# Editing a minibinder against a bacterial ACT domain-containing protein

The binder covered a patch of β-strands on the target, a bacterial ACT domain-containing protein, where hydrophobic side chains sit among serines and threonines, bordered by loops and a helix. All structures and binding effects here were computational predictions, not measurements.

Target: MGVSQISVFIESRPGHMSRVLESFNEARVSVRGYSASDTGDYGIVRFIVDDPDKALSVLEQMGAAATKTEVLCLRLADKPGELARIMGIMARNNINVVYSYSLISTYIAISVKDLKAAEDILRGEPVELIEQSDLVGYFDSVEAQGNAPEEGR

Starting 94-residue binder: SVNAVFDVINFLIEAAKSKRVIRKQLYPAIKYLKKLVKKYFGKYKIGQKFVKELEKFMKKAEESEGDPEKFKKMKEELEEFLEEMEEELEEFLN

Structure prediction before any mutation:
Amino acid sequence: MGVSQISVFIESRPGHMSRVLESFNEARVSVRGYSASDTGDYGIVRFIVDDPDKALSVLEQMGAAATKTEVLCLRLADKPGELARIMGIMARNNINVVYSYSLISTYIAISVKDLKAAEDILRGEPVELIEQSDLVGYFDSVEAQGNAPEEGR
Amino acid sequence: SVNAVFDVINFLIEAAKSKRVIRKQLYPAIKYLKKLVKKYFGKYKIGQKFVKELEKFMKKAEESEGDPEKFKKMKEELEEFLEEMEEELEEFLN
Repeated sequence: MGVSQISVFIESRPGHMSRVLESFNEARVSVRGYSASDTGDYGIVRFIVDDPDKALSVLEQMGAAATKTEVLCLRLADKPGELARIMGIMARNNINVVYSYSLISTYIAISVKDLKAAEDILRGEPVELIEQSDLVGYFDSVEAQGNAPEEGR
Repeated sequence: SVNAVFDVINFLIEAAKSKRVIRKQLYPAIKYLKKLVKKYFGKYKIGQKFVKELEKFMKKAEESEGDPEKFKKMKEELEEFLEEMEEELEEFLN
């Protein structure tokens, strides 16, 4: 039920993020969301992508310390109060949120202490759980619509 | 800032849970966490305790070279330790 998240521990240097993103594009990995924090000499960057195993392989080939973990992914409707509503549901159910970040689309990624327990609780709540298969990449959508390139994606 | 300590803790918890993480990836992040804890908490007893425990895990990681079961056990212990230390540091700051 959760989605795969790729976390990378990389040196904080100008151009490192750009190089990672270029390598993902060359490997046909579509980034659906990310979060970055700077700790000084290193940064922690987290990615939600269409192909987590390929993304992990790219990062490993670049020599980066990278992990794959599972996070909740919920739809976050673009209307007033939705973030507060979702976080209220998490709080009322005593779901321990470690961190969260929005994706490029109308989704939110949420790291929790116990993913399976959170998923079981949330099935009874008015939220939409997003699965990894729901995260269609730019390159896959071109193939799914035939062999013609799709403009404007 | 002190948030850097928690950011690296959270990365290491994720890495310790991962079946795909290897010693080469884990060791540098443990070492860096130790550097940050010394920087921001080194003058306090809690920070000095945490630095000593991280040094023990660095040694365990070195000793697990070539031994997948020893490395797996070390990661399980590290995860539990990091979760406990995260709680203690949050309480210390609040």

Edited residues always belong to the binder. Each variant was built on and compared with the reference, the best design up to that point.

## 1. Asn10His/Phe11Leu/Val21Thr

Predicted affinity was much lower with Asn10His/Phe11Leu/Val21Thr. In the binder's first helix, Phe11 had rested against target Ser7, Val8, Phe9, Ile44 and Ala65, whereas leucine reached only Ser7 and Phe9. The other edited positions had made marginal contact, so the smaller side chain at 11 was the likeliest cause.

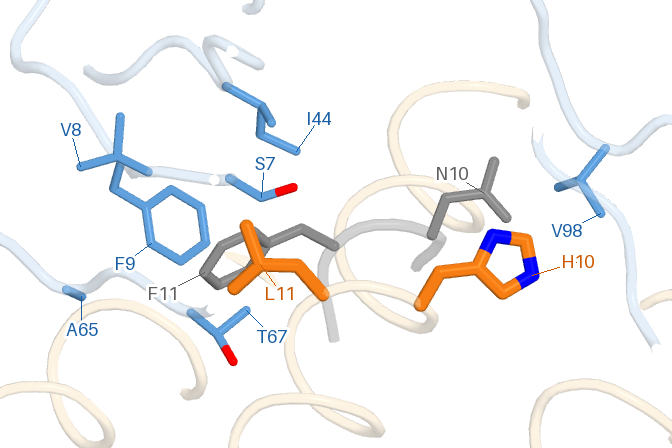
Phe11Leu and Asn10His near target Ser7, Phe9, Ile44 and Val98, with old side chains gray, new ones orange and target residues blue. Throughout, dashed lines are the polar contacts of just the one model drawn; a bond that most other predictions lack is treated as absent in the text.

## 2. Glu14Leu/Ser18Thr

Glu14Leu/Ser18Thr was computed to be unfavorable. Leucine, on the first helix, lay against target Thr67 and Thr69 but could not make glutamate's hydrogen bond to target Ser7, which may explain the loss. Loop position 18 only grazed Thr67 before and after.

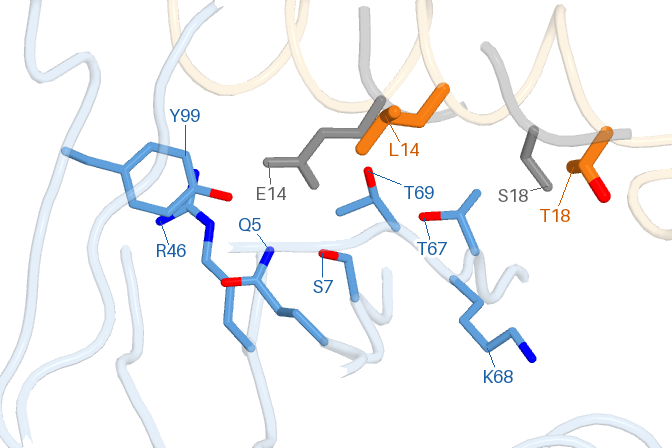
Glu14Leu and Ser18Thr beside target Ser7, Thr67 and Thr69.

## 3. Asn10Tyr/Phe11Met

Asn10Tyr/Phe11Met was predicted to bind far more weakly, and the complex could not be modelled reliably. Flexible methionine may have been a poor substitute for a flat ring against target Phe9 and Ile44, though the bulky tyrosine could also have contributed.

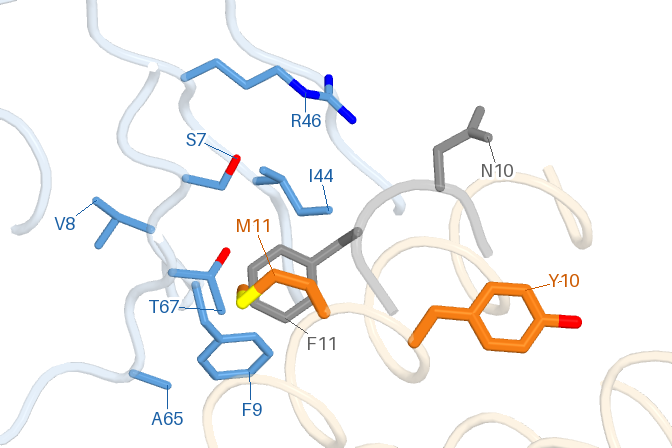
Phe11Met and Asn10Tyr near target Phe9, Ile44 and Arg46.

## 4. Glu14Ser/Val21His/Lys35His

The Glu14Ser/Val21His/Lys35His variant was inferior by the score. Serine hydrogen-bonded to target Thr67, giving up glutamate's contacts with Ser7 and Thr69. On the binder's second helix, His35 lost lysine's salt bridge to target Asp41, while His21 made no lasting contact. Either polar loss could have mattered.

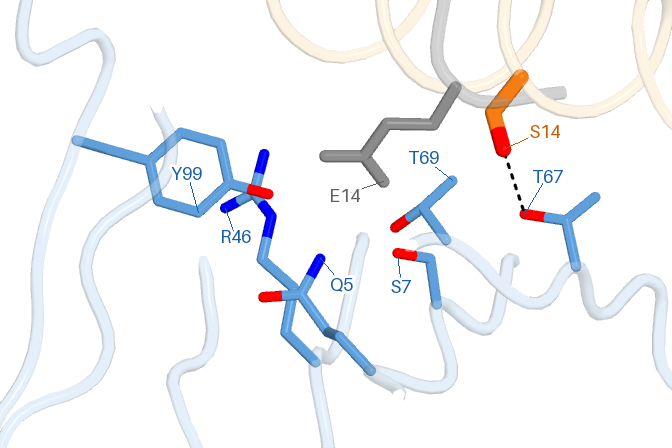
Glu14Ser near target Ser7, Thr67 and Thr69.

## 5. Tyr32Ser/Leu36Phe/Glu86Arg

Tyr32Ser/Leu36Phe/Glu86Arg was expected to be a weaker binder. From the second helix, Tyr32 had contacted target Phe9, Thr39, Asp41 and Tyr42 and hydrogen-bonded to the backbone of Thr39 and Asp41. Serine kept only Phe9. Phe36 settled against Thr39 and Tyr42, perhaps compensating in part, and position 86 stayed off the interface.

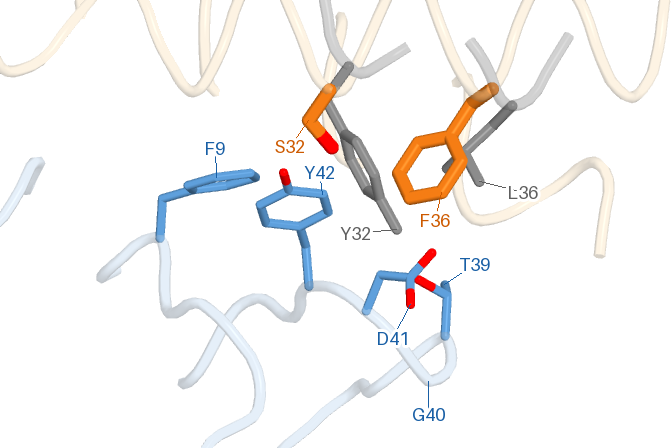
Tyr32Ser and Leu36Phe by target Phe9, Thr39, Asp41 and Tyr42.

## 6. Asn10Lys/Phe11Asn

With Asn10Lys/Phe11Asn, predicted affinity fell sharply, and no dependable binding mode emerged. A small polar amide probably could not cover the hydrophobic strand surface under Phe11. Lys10 also brought positive charge near target Arg46, so the blame could not be assigned to one edit.

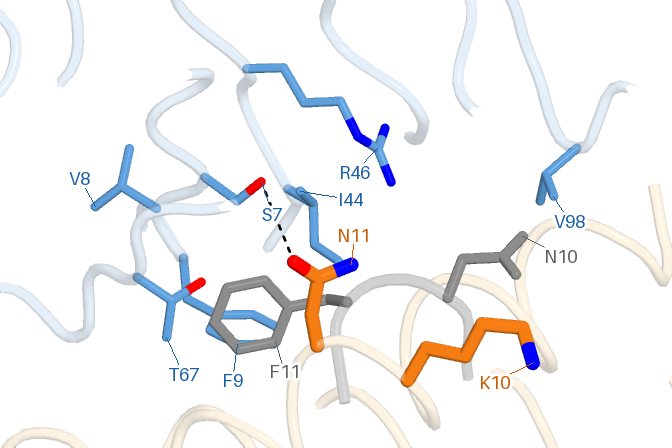
Phe11Asn and Asn10Lys near target Phe9, Ile44 and Arg46.

## 7. Gln25Lys/Tyr32Phe

Gln25Lys/Tyr32Phe was predicted to bind more weakly. Phenylalanine preserved tyrosine's packing but, lacking the hydroxyl, lost the hydrogen bonds to the backbone of target Thr39 and Asp41. Lys25, also on the second helix, gained a backbone hydrogen bond to target Glu60 and contact with Ala64. This suggested that the hydroxyl mattered, although it was not tested alone.

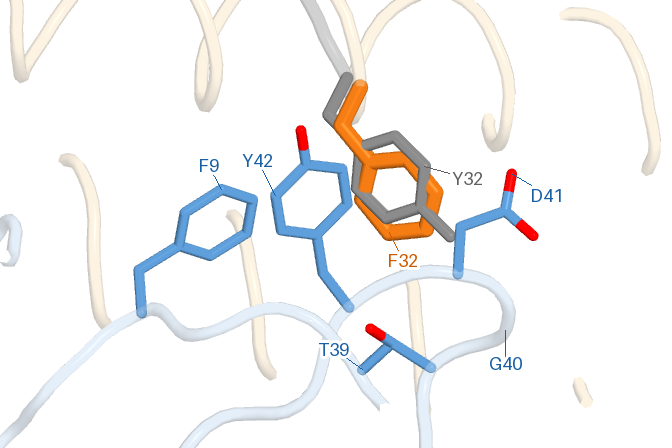
Tyr32Phe beside target Phe9, Thr39, Asp41 and Tyr42.

## 8. Arg20Glu/Tyr32Leu/Glu86Asp

Arg20Glu/Tyr32Leu/Glu86Asp was computed to be strongly unfavorable. Leucine retained target Phe9 and Tyr42 but lost all contact with Thr39 and Asp41. Loop residue 20 still leaned on target Leu56, though its reversed charge may have suited that helix less well. Asp86 merely brushed target Lys113.

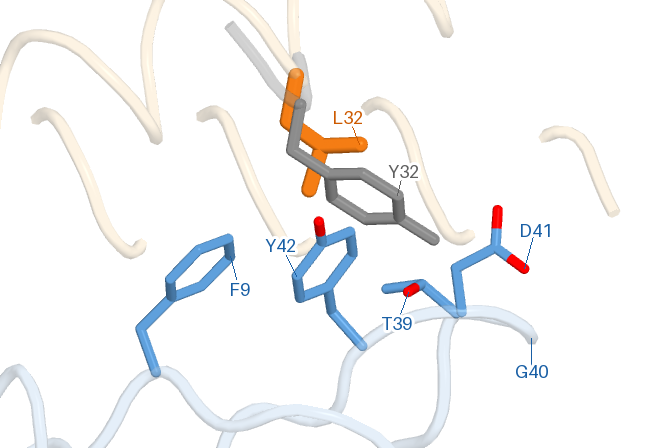
Tyr32Leu facing target Phe9, Thr39, Asp41 and Tyr42.

## 9. Asp7Ile/Tyr32His/Lys34Arg

Asp7Ile/Tyr32His/Lys34Arg was far inferior by the score, and the binder's placement was uncertain. Histidine is shorter than tyrosine and may not have reached the target's loop backbone. Isoleucine could not make Asp7's hydrogen bond to target Ser37, and Lys34 had no stable contact to lose. The effects could not be separated.

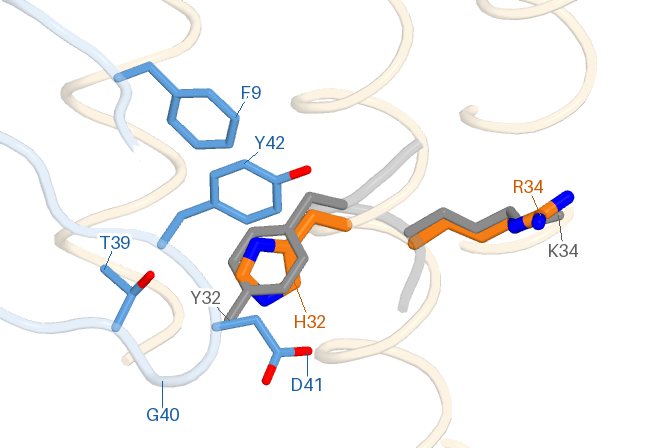
Tyr32His and Lys34Arg laid onto the reference pose, with target Phe9, Thr39, Asp41 and Tyr42.

## 10. Ala4Lys/Tyr32His/Glu62Lys

Predicted affinity was far lower for Ala4Lys/Tyr32His/Glu62Lys, which also lacked a trustworthy model. Ala4 had touched target Thr39, while Glu62 on the binder's third helix was off the interface. Tyr32His was the edit shared with variant 9, making it the main suspect.

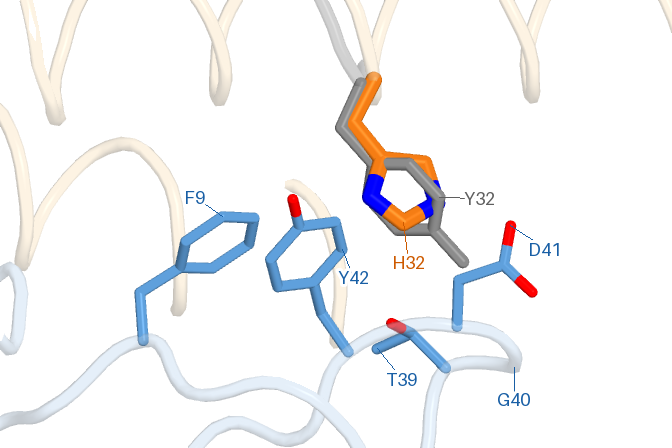
Tyr32His laid onto the reference pose, near target Thr39, Asp41 and Tyr42.

## 11. Val8Glu/Glu14Asp/Ala15Thr

Val8Glu/Glu14Asp/Ala15Thr was expected to be a much weaker binder, and its position on the target was unresolved. These first-helix edits put a charge where valine had met target Thr39, shortened the acid that had reached target Ser7, and added bulk near target Thr67. Any of them could have disturbed the fit.

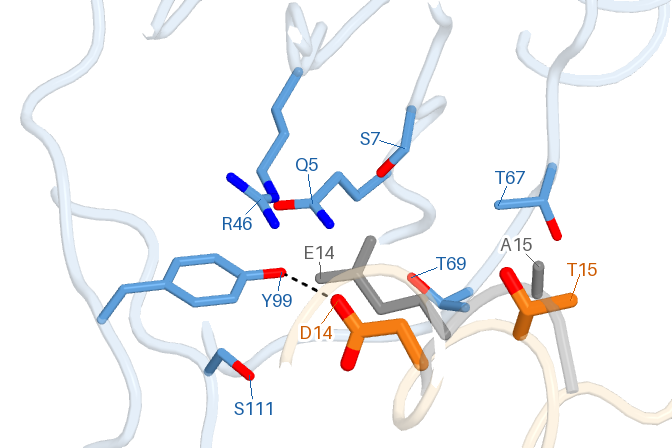
Glu14Asp and Ala15Thr near target Ser7, Thr67 and Thr69.

## 12. Ala4Lys/Ala29Ile

Ala4Lys/Ala29Ile was predicted to bind more tightly and became the reference. The partners were unchanged: target Thr39 for position 4 on the first helix, and target Phe9 for position 29 on the second. Larger side chains plausibly buried more of these surfaces, though neither edit was isolated. Lys4 being tolerated also made it a less likely culprit in variant 10.

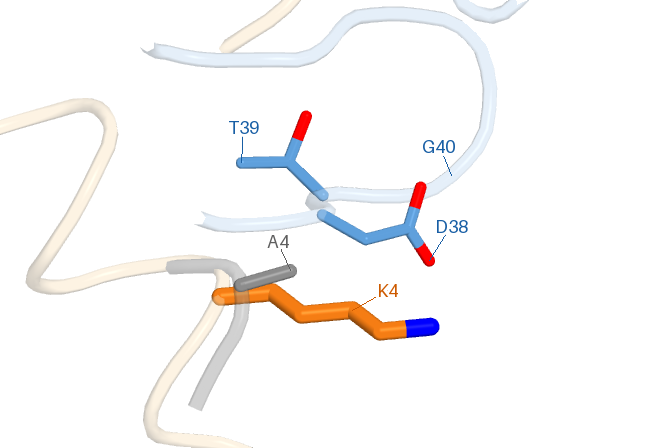
Ala4Lys next to target Asp38, Thr39 and Gly40.

## 13. Glu14Ile/Arg20Glu/Lys35Arg

Glu14Ile/Arg20Glu/Lys35Arg lowered predicted affinity greatly. In the new reference, Arg20 formed a salt bridge with target Glu60, and the edit left two negative charges close together instead. That repulsion was the clearest explanation, since Ile14 kept the packing on target Thr67 and Thr69, and Arg35 kept the salt bridge to target Asp41.

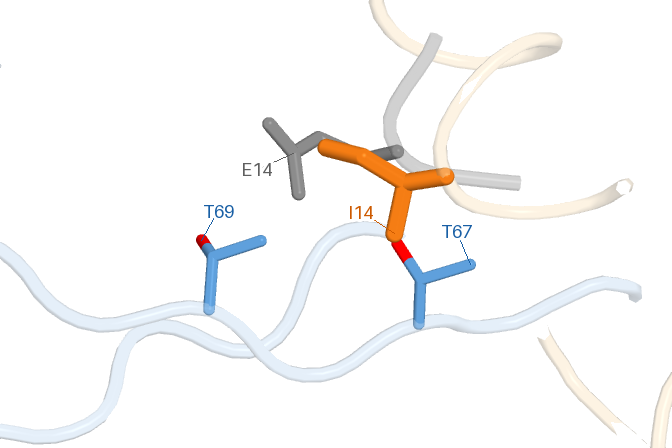
Glu14Ile against target Thr67 and Thr69.

## 14. Asp7Ile/Asn10Asp/Asp67Asn

Asp7Ile/Asn10Asp/Asp67Asn was computed to be favorable and was carried forward as the reference. Ile7 traded a hydrogen bond to target Ser37 for packing across Ser37, Thr39 and Ile44, which suited a branched hydrophobic side chain. Asp10 only skimmed target Arg46 and Val98, and binder Asn67 made no stable contact. The unedited Glu14 gained a salt bridge to target Arg46 and a hydrogen bond to target Thr67. The gain could have come from the packing, these polar contacts or both.

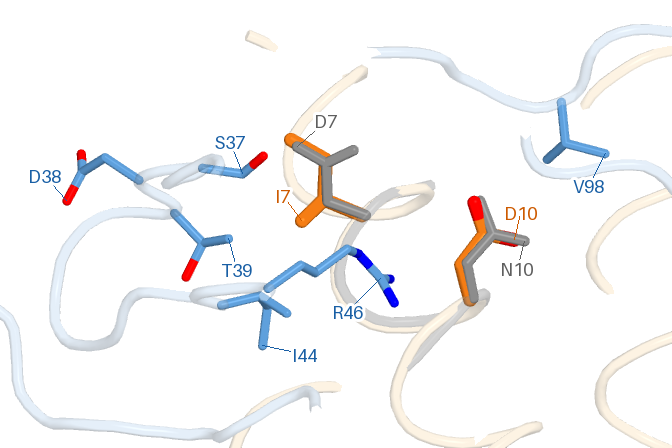
Asp7Ile and Asn10Asp with target Ser37, Thr39, Ile44 and Arg46.

## 15. Ala15Gln/Tyr32Asn/Leu36Tyr

Ala15Gln/Tyr32Asn/Leu36Tyr was predicted to bind much more weakly and yielded no credible complex. Asparagine can hydrogen-bond, but it probably lacked the reach and ring surface that let Tyr32 span target Phe9 and the loop at Thr39 and Asp41. The other edits enlarged side chains at the interface edge.

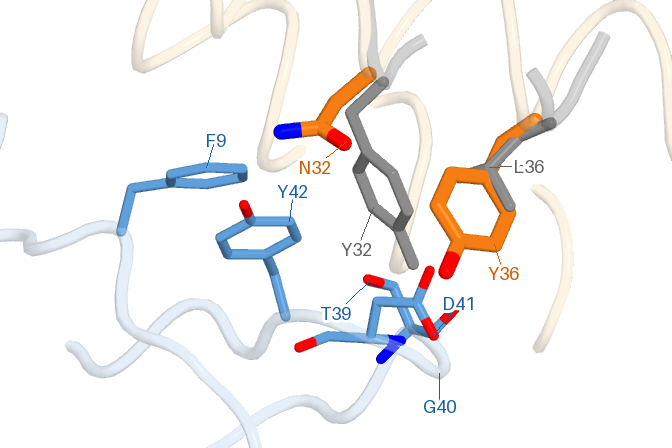
Tyr32Asn and Leu36Tyr laid onto the reference pose, near target Phe9, Thr39, Asp41 and Tyr42.

## 16. Ser18Leu/Leu36Phe

Ser18Leu/Leu36Phe was computed to be highly unfavorable, with no reliable docking arrangement. Ser18 had only grazed target Ala66 and Thr67, and Leu36 target Thr39, so lost contacts did not explain the result. Crowding was possible, since Phe36 had fitted in variant 5 when its neighbor at 32 was a small serine.

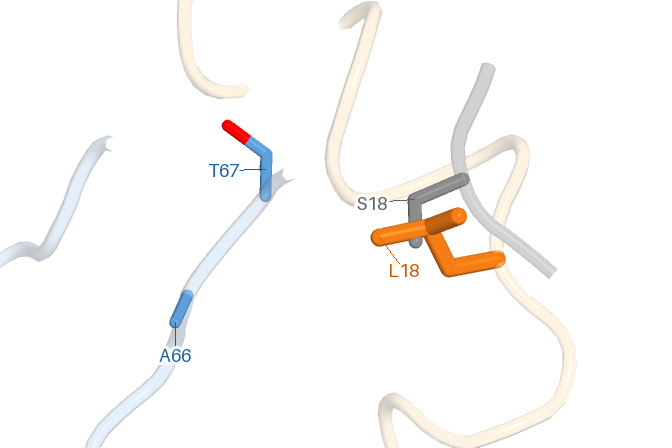
Ser18Leu near target Ala66 and Thr67.

## What the target wants from a binder

The best design was variant 14, carrying Ala4Lys/Asp7Ile/Asn10Asp/Ala29Ile/Asp67Asn. It was predicted to bind far more tightly than the start, with a confidently modelled interface.

Final sequence: SVNKVFIVIDFLIEAAKSKRVIRKQLYPIIKYLKKLVKKYFGKYKIGQKFVKELEKFMKKAEESEGNPEKFKKMKEELEEFLEEMEEELEEFLN

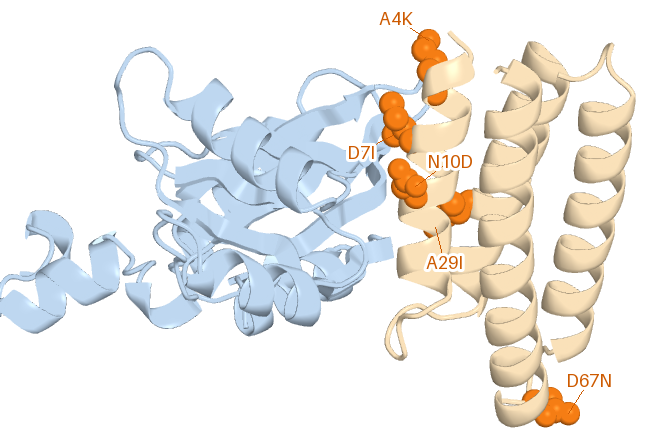
The final complex, with the target pale blue, the binder pale orange and the side chains that differ from the start as orange spheres.

The predictions favored two aromatic anchors on the binder: Phe11 on the strands around target Phe9 and Ile44, and Tyr32, with its ring on target Phe9 and Tyr42 and its hydroxyl toward the loop at Thr39 and Asp41. Every variant replacing either fared worse, though always with other edits present.

Around these anchors, the preferred design had hydrophobic Ile7, Val8 and Ile29, with Lys4 lying against target Thr39. At the rim it had a long acid at 14 for target Ser7, Arg46 and Thr67, and positive side chains at 20 and 35 for target Glu60 and Asp41.

The predictions argued against shrinking either anchor, removing the Tyr32 hydroxyl, placing an acid at 20, or enlarging positions 18 and 36 together.